# Substitutions in a nanobody designed against CheD

The target was the probable chemoreceptor glutamine deamidase CheD, from bacteria.

Target sequence: MKKISVVHVGQGEFMTGEGEDLVLTTVLGSCVSVCLFDPERKVGGMNHFLVPESRSGSLRESRSGVHAMELLINAIMKAGARREHLCAKIFGGSRMIDGGTDIGAMNSRFALQFIKNEGIRCAGVDVGGTLGRKIRFWPGTGKAQRKFLEDFVSTEAALLRTRQTTARPFPEVEFF

Starting nanobody, numbered sequentially along the chain: EVQLVESGGGLVQAGGSLRLSCVASGITSKSPVLAWYRQPPGNERDWVATILEDLTFYADSVKGRFTVSRDNAKNTLYLQMNSLEPEDTATYYCWDQDNKIWGQGTLVTVSS

This is the structural model for those sequences.
Amino acid sequence: MKKISVVHVGQGEFMTGEGEDLVLTTVLGSCVSVCLFDPERKVGGMNHFLVPESRSGSLRESRSGVHAMELLINAIMKAGARREHLCAKIFGGSRMIDGGTDIGAMNSRFALQFIKNEGIRCAGVDVGGTLGRKIRFWPGTGKAQRKFLEDFVSTEAALLRTRQTTARPFPEVEFF
Amino acid sequence: EVQLVESGGGLVQAGGSLRLSCVASGITSKSPVLAWYRQPPGNERDWVATILEDLTFYADSVKGRFTVSRDNAKNTLYLQMNSLEPEDTATYYCWDQDNKIWGQGTLVTVSS
Repeated sequence: MKKISVVHVGQGEFMTGEGEDLVLTTVLGSCVSVCLFDPERKVGGMNHFLVPESRSGSLRESRSGVHAMELLINAIMKAGARREHLCAKIFGGSRMIDGGTDIGAMNSRFALQFIKNEGIRCAGVDVGGTLGRKIRFWPGTGKAQRKFLEDFVSTEAALLRTRQTTARPFPEVEFF
Repeated sequence: EVQLVESGGGLVQAGGSLRLSCVASGITSKSPVLAWYRQPPGNERDWVATILEDLTFYADSVKGRFTVSRDNAKNTLYLQMNSLEPEDTATYYCWDQDNKIWGQGTLVTVSS
């Protein structure tokens, strides 16, 4: 029987939980993860999604993003949270490709707008940039960690444009 | 190349107000994510506020007292601080999330 459980949340998935012995993890590029928690009831959850590009440019009308959020909220409330207690931390939304539509920004904007419109308290925001992210979230406490990831292709591109590079993982870890 | 320069810090009495400025140069993103952080003496940096276009978010400790805003024409991020308390004493930093660049900081001291 494990003392600490680590559960990965992939694209299109969500997971809820409680207790200090559960950690939810995900890896993000242009996708976003919304981590919701109820600090009074000590239960929370994490999703991982993207919104499809809209030809009208309206992210408010994204059914896939709304669906991802509704699934997470409903599951957390079924697990004992109260809606008026929910707090959110939002991660991801990196610009993975120069030029063209910034899918990461679209995903970030959707998630942030949703949280604002629903009146959910925001306890942390770490979106944008050009690096991938590994997120660890403790749904029982609301604690989150973000570590930036430097992919191999990006490192190779930097090497070709510079005379010197250091091959190492991104060292910065921030707590939210 | 992004550069951020904060200004507007100083000594103020409790209950007073102060407006911080962060002049940003070199930002090329259409929708940059910009933030204010603060570092109380002897402590870690704490998140204060974030702005993305018209969306603003605040730490609970400052909500209702602080307002973050941008003037795109001047490339300047502002933090209006009202009803200041001694606990707001800190060095305040401007943060560009996209480029992972900090400003140099501006000291705010709130006396009781």

All structures and outcomes described here were predicted by a model, and none was measured in an experiment.

## 1. Y58I and K100R

The first variant changed the binder's Y to I at position 58 and K to R at position 100, and predicted affinity rose sharply over the starting design. Position 58, in CDR2, only grazed target C122 with either side chain. In CDR3, K100 had rested against target F148, while R100 reached L131 as well, plausibly because arginine's flat end group can lie along a hydrophobic surface.

Binder D60 gained packing against target R121 and a backbone-to-backbone hydrogen bond with C122, while binder L55 and Q97 stopped packing against target L112 and D126, respectively. Neither substitution could be credited alone, and both were carried forward in the incumbent, the best design so far.

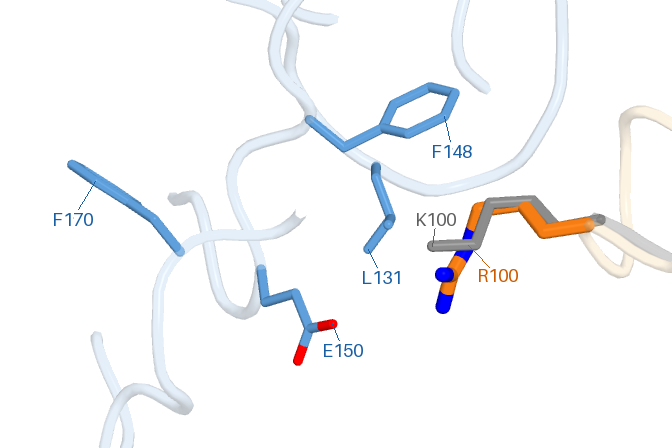
K100R, with the old side chain in gray, the new one in orange, and target L131, F148, E150 and F170 in blue. These views use one predicted model apiece and draw its polar contacts as dashes; a bond that most other predictions lack is treated as absent in the text.

## 2. N99R

N to R at binder position 99 was predicted to be beneficial and joined the incumbent. Neither side chain at this CDR3 position held a steady contact with the target. Binder L52 regained the packing against target R109 seen in the starting design, but the contacts offered no direct explanation for the improvement.

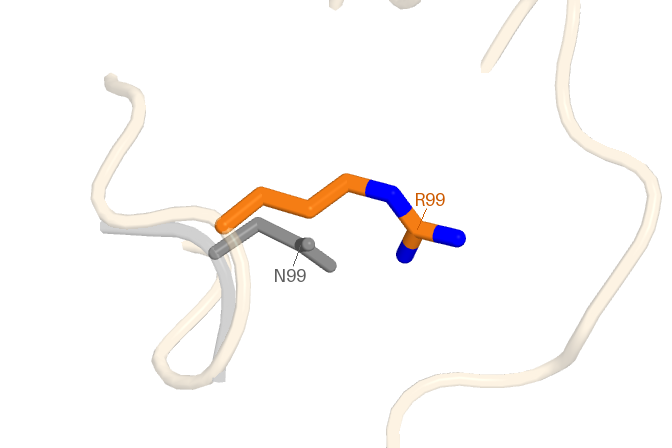
N99R, with no target residue near enough to be drawn.

## 3. V33T

With V to T at binder position 33, in CDR1, computed binding went down steeply. Valine had brushed target V127 and G128, whereas threonine brushed only V127. Binder D98 lost its hydrogen bond to the backbone of target G129, and binder L52 came away from target R109. The two side chains are similar in size, so the added hydroxyl may have been poorly suited to a nonpolar spot.

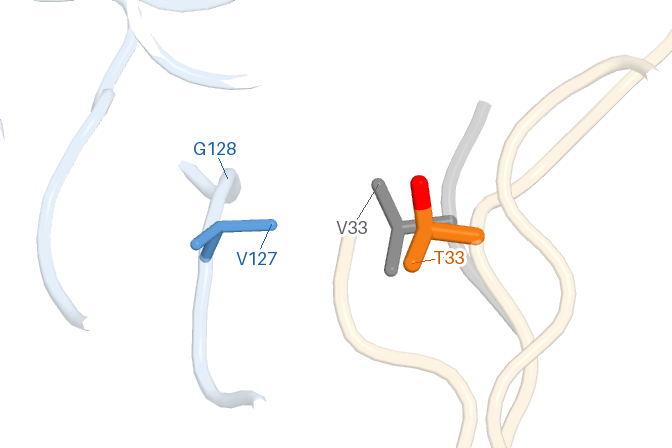
V33T beside target V127 and G128.

## 4. D98R

Changing D to R at binder position 98, in CDR3, was predicted to be strongly deleterious. The aspartate had formed a salt bridge with target R95 and a hydrogen bond to the backbone of G129. Arginine kept neither and merely skimmed target D102 and G129. Among other shifts, binder D60 lost its backbone bond to target C122. Reversing the charge near R95 probably turned attraction into repulsion.

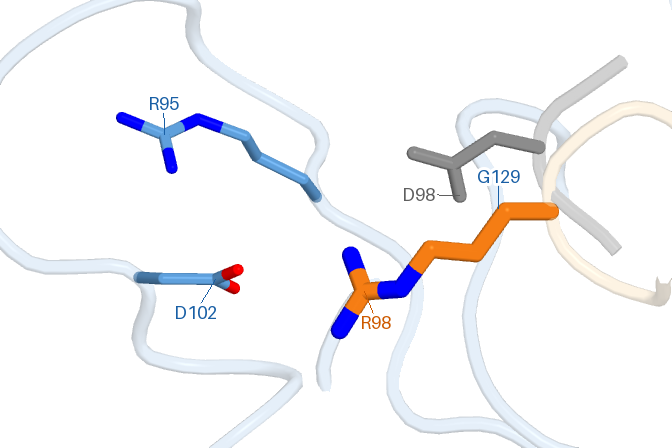
D98R with target R95, D102 and G129.

## 5. D54Y and L55Y

Predicted affinity fell far below the incumbent's when D to Y at position 54 was combined with L to Y at position 55, both in the binder's CDR2. D54 had made a salt bridge with target R109, and L55 had packed against the same helical residue. The variant could not be placed on the target with confidence, so its contacts were unknown. Lost charge and added bulk were both plausible causes.

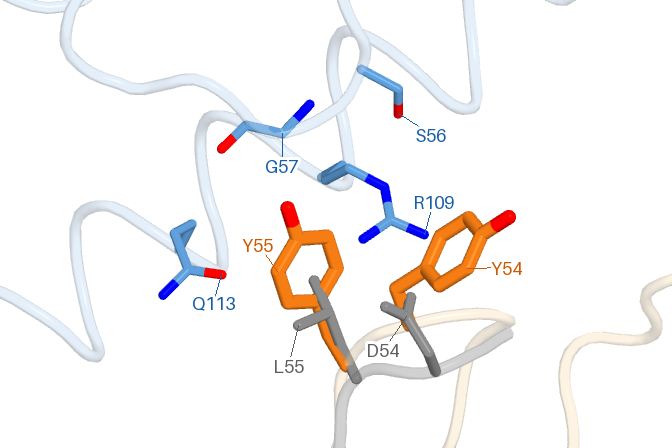
D54Y and L55Y laid onto the earlier design's pose, near target S56, G57, R109 and Q113.

## 6. R100H

R to H at binder position 100 lowered computed binding. Histidine still lay against target L131 and F148, and the only contact lost was between binder L52 and target R109, so the local contacts did not explain the result. The longer arginine may have covered this hydrophobic patch more effectively.

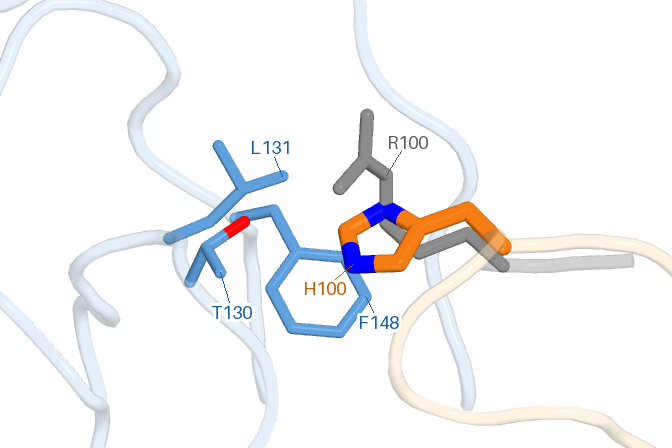
R100H next to target T130, L131 and F148.

## 7. E53D and D98R

This variant paired E to D at binder position 53 with D to R at position 98, and predicted affinity fell greatly. In CDR2, the shorter acid preserved the salt bridge to target R109. R98 again gave up the bonds to target R95 and G129, and neighboring binder Q97 stopped packing against target V127 and G128. Since D98R alone had caused a large drop, it could account for this one, leaving the effect of E53D unresolved.

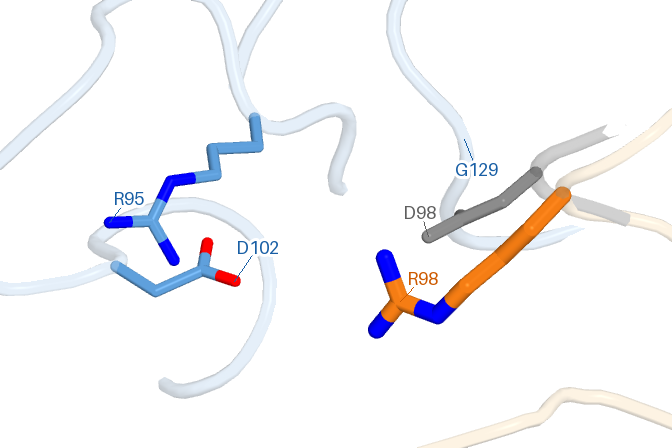
The D98R substitution of this pair, with target R95, D102 and G129.

## 8. E53S

E to S at binder position 53 was predicted to be highly deleterious. Glutamate's salt bridge to target R109 gave way to a faint contact, as might be expected of a short, uncharged serine. Binder L52 also left R109, and the backbone bond between binder D60 and target C122 disappeared. Both charge and reach could have mattered.

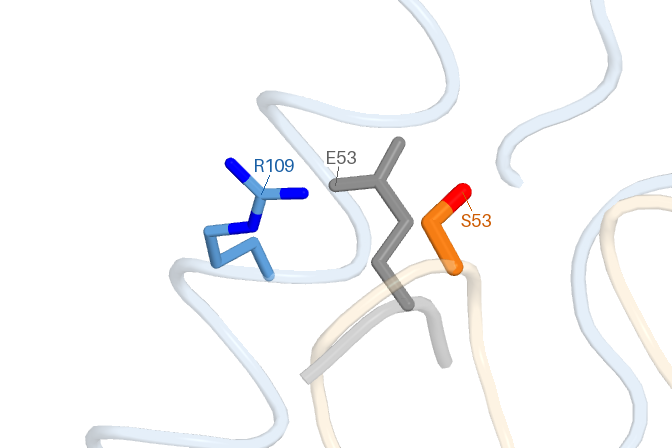
E53S beside target R109.

## 9. L55E

Computed binding went down markedly with L to E at binder position 55. Leucine had lain against target R109, and no reliable binding arrangement emerged for the variant. An acid might seem a natural partner for arginine, but arginine also has a hydrocarbon stem. Position 55 probably served a nonpolar part of the helix surface, where a carboxylate would be costly to remove from water.

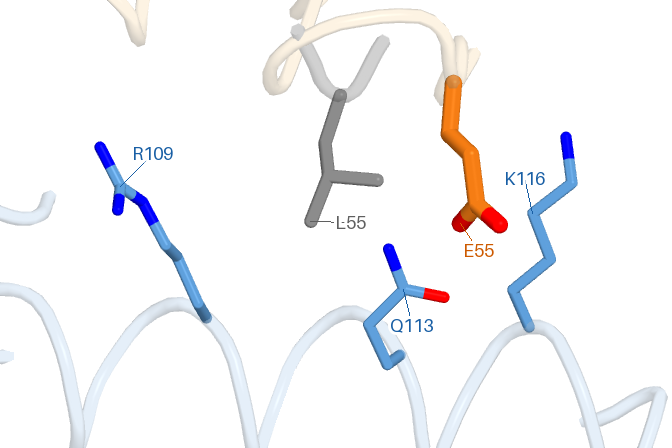
L55E with target R109, Q113 and K116.

## 10. F57K

Substituting F to K at binder position 57, in CDR2, brought a large fall in predicted affinity. The ring had packed against target L112 and K116, whereas the lysine variant's placement was too uncertain to assign contacts. A positive charge may have been unwelcome next to hydrophobic L112 and positive K116, although this variant alone could not separate that effect from loss of the ring.

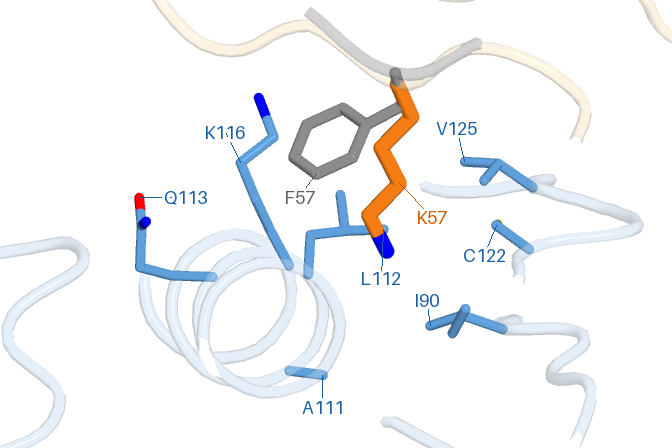
F57K laid onto the earlier design's pose, among target residues including L112, K116, C122 and V125.

## 11. E53N

E to N at binder position 53 sent computed binding far down. Asparagine made only glancing contact with target R109, and binder D60 again lost its backbone bond to target C122. New packing between binder E44 and target F176 did not compensate. Together with the serine result, this suggested that a neutral polar group could not stand in for the salt bridge.

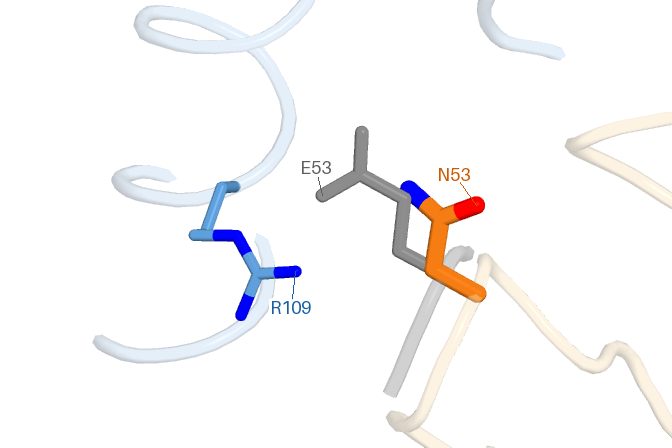
E53N beside target R109.

## 12. Q97H

Q to H at binder position 97, in CDR3, was predicted to be severely deleterious. Glutamine had packed against target V127 and G128, while histidine settled against D126 instead, and binder L52 lost its contact with target R109. The rigid ring may have been unable to follow the end of the target strand as the flexible glutamine did.

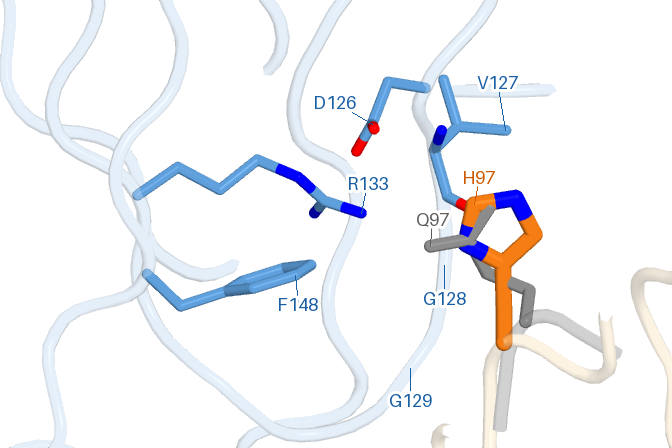
Q97H with target D126, V127, G128, G129, R133 and F148.

## 13. F57A

Predicted affinity rose with F to A at binder position 57, and this variant became the incumbent. Alanine gave up the ring's packing against target L112 and K116 and only grazed L112 and V125, so its own contacts did not explain the gain. A small side chain may have let CDR2 sit more comfortably against the helix. The ring was evidently dispensable, which pointed to lysine's charge or length as the likely trouble in F57K.

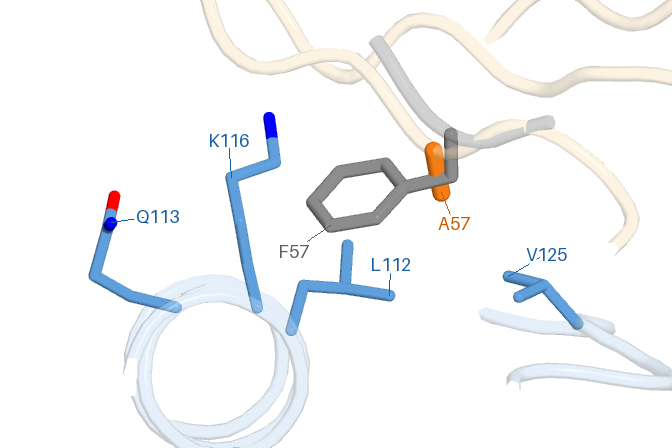
F57A with target L112, Q113, K116 and V125.

## 14. D54E and L55F

Together, D to E at binder position 54 and L to F at position 55 were predicted to be deleterious relative to the new incumbent. E54 kept the negative charge but lost the salt bridge to target R109 and found no stable partner. L55 had packed against target R109 and L112, whereas F55 lay against R109 and Q113. Either the lost bridge or the move away from L112 could have been responsible.

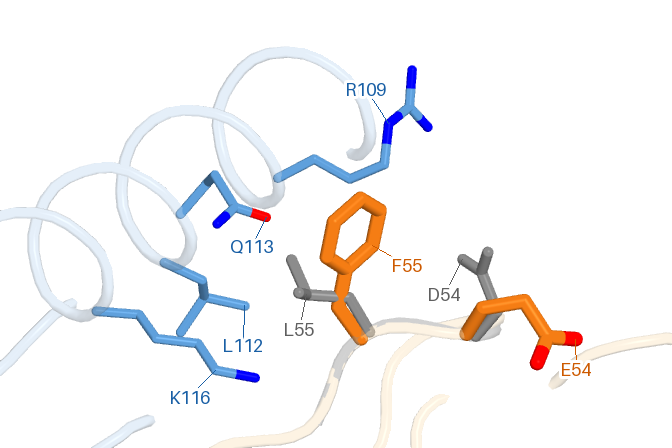
D54E and L55F near target R109, L112, Q113 and K116.

## 15. L55W

Computed binding went down with L to W at binder position 55. Tryptophan retained contact with target L112 but exchanged R109 for Q113, and binder D54 lost its salt bridge to R109. Because D54 itself was unchanged, bulk at position 55 seemed enough to disturb its neighbor, which may also have happened with phenylalanine.

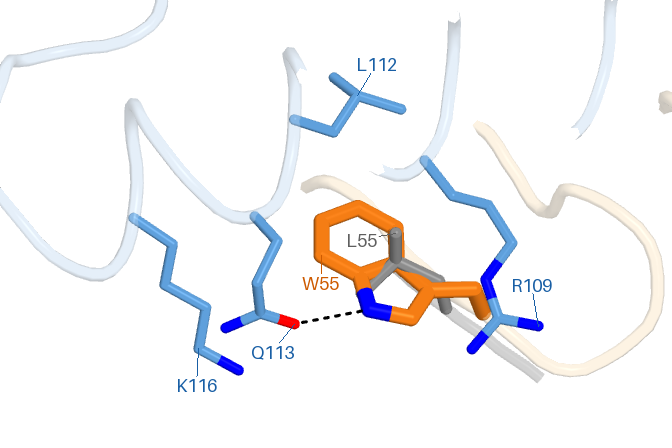
L55W against target R109, L112, Q113 and K116.

## 16. I58R

I to R at binder position 58 was predicted to be neutral, and the incumbent kept its isoleucine. Both side chains made only marginal contact with target C122, as the original tyrosine had. Such tolerance hinted that K100R mattered more in the first variant, though it was never tested alone.

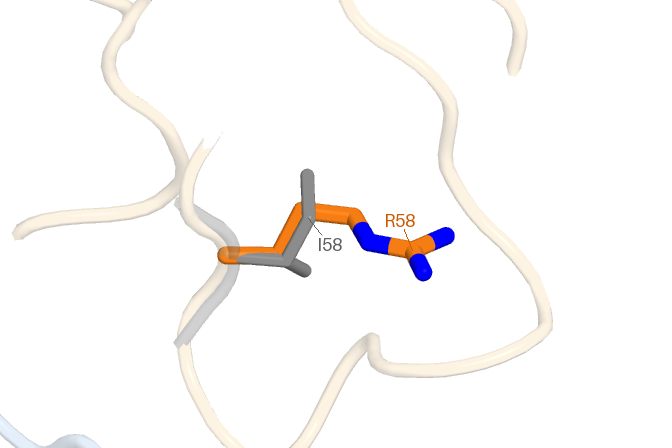
I58R, with no target residue close enough to appear.

## 17. L52Q

With L to Q at binder position 52, in CDR2, predicted affinity fell. Leucine had packed against target S108, R109 and L112, while glutamine made a hydrogen bond to S108 and a backbone hydrogen bond with R109. Binder T56 gained a hydrogen bond to target K116, but binder D98 lost its salt bridge with target R95. The new polar bonds, which compete with water, apparently did not repay those losses.

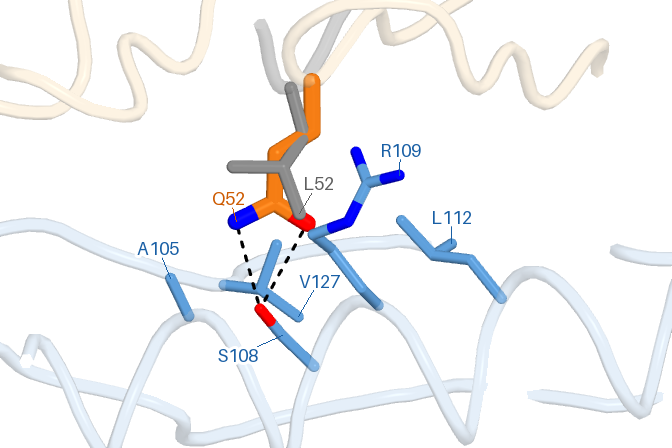
L52Q with target A105, S108, R109, L112 and V127.

## The final design and what the target favors

The best design overall was variant 13, which carried F57A, Y58I, N99R and K100R. Its predicted affinity was far above that of the start, and its interface was modelled with confidence.

Final sequence: EVQLVESGGGLVQAGGSLRLSCVASGITSKSPVLAWYRQPPGNERDWVATILEDLTAIADSVKGRFTVSRDNAKNTLYLQMNSLEPEDTATYYCWDQDRRIWGQGTLVTVSS

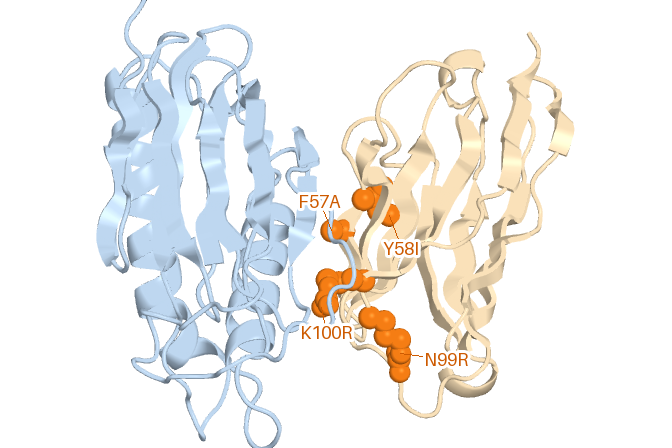
The final complex, with the target in pale blue, the binder in pale orange, and side chains that differ from the start as orange spheres.

At the target helix bearing R109 and L112, the predictions favored a CDR2 that combined acids with medium-sized aliphatic side chains. Binder E53 and D54 formed salt bridges with R109, binder L52 and L55 packed against both target residues, and binder T56 made a backbone hydrogen bond with target K116. Alanine was preferred at position 57.

In CDR3, the predictions favored glutamine at 97 against target V127 and G128, aspartate at 98 for target R95 and the G129 backbone, and arginine at 100 across target L131, F148 and F170. Arginine at 99 helped without a clear contact. The unchanged framework completed the interface, with binder W47 and T50 on the target stretch from C122 to V125, Y37 on target F176, and D60 at target R121 and C122.

The predictions argued against neutral polar residues at binder position 53, arginine at 98, lysine at 57, polar replacements at 33 and 52, an acid or a large ring at 55, and histidine at 97 or 100. Overall, they favored keeping the acids paired with the target's arginines and the leucines fitted to its helix.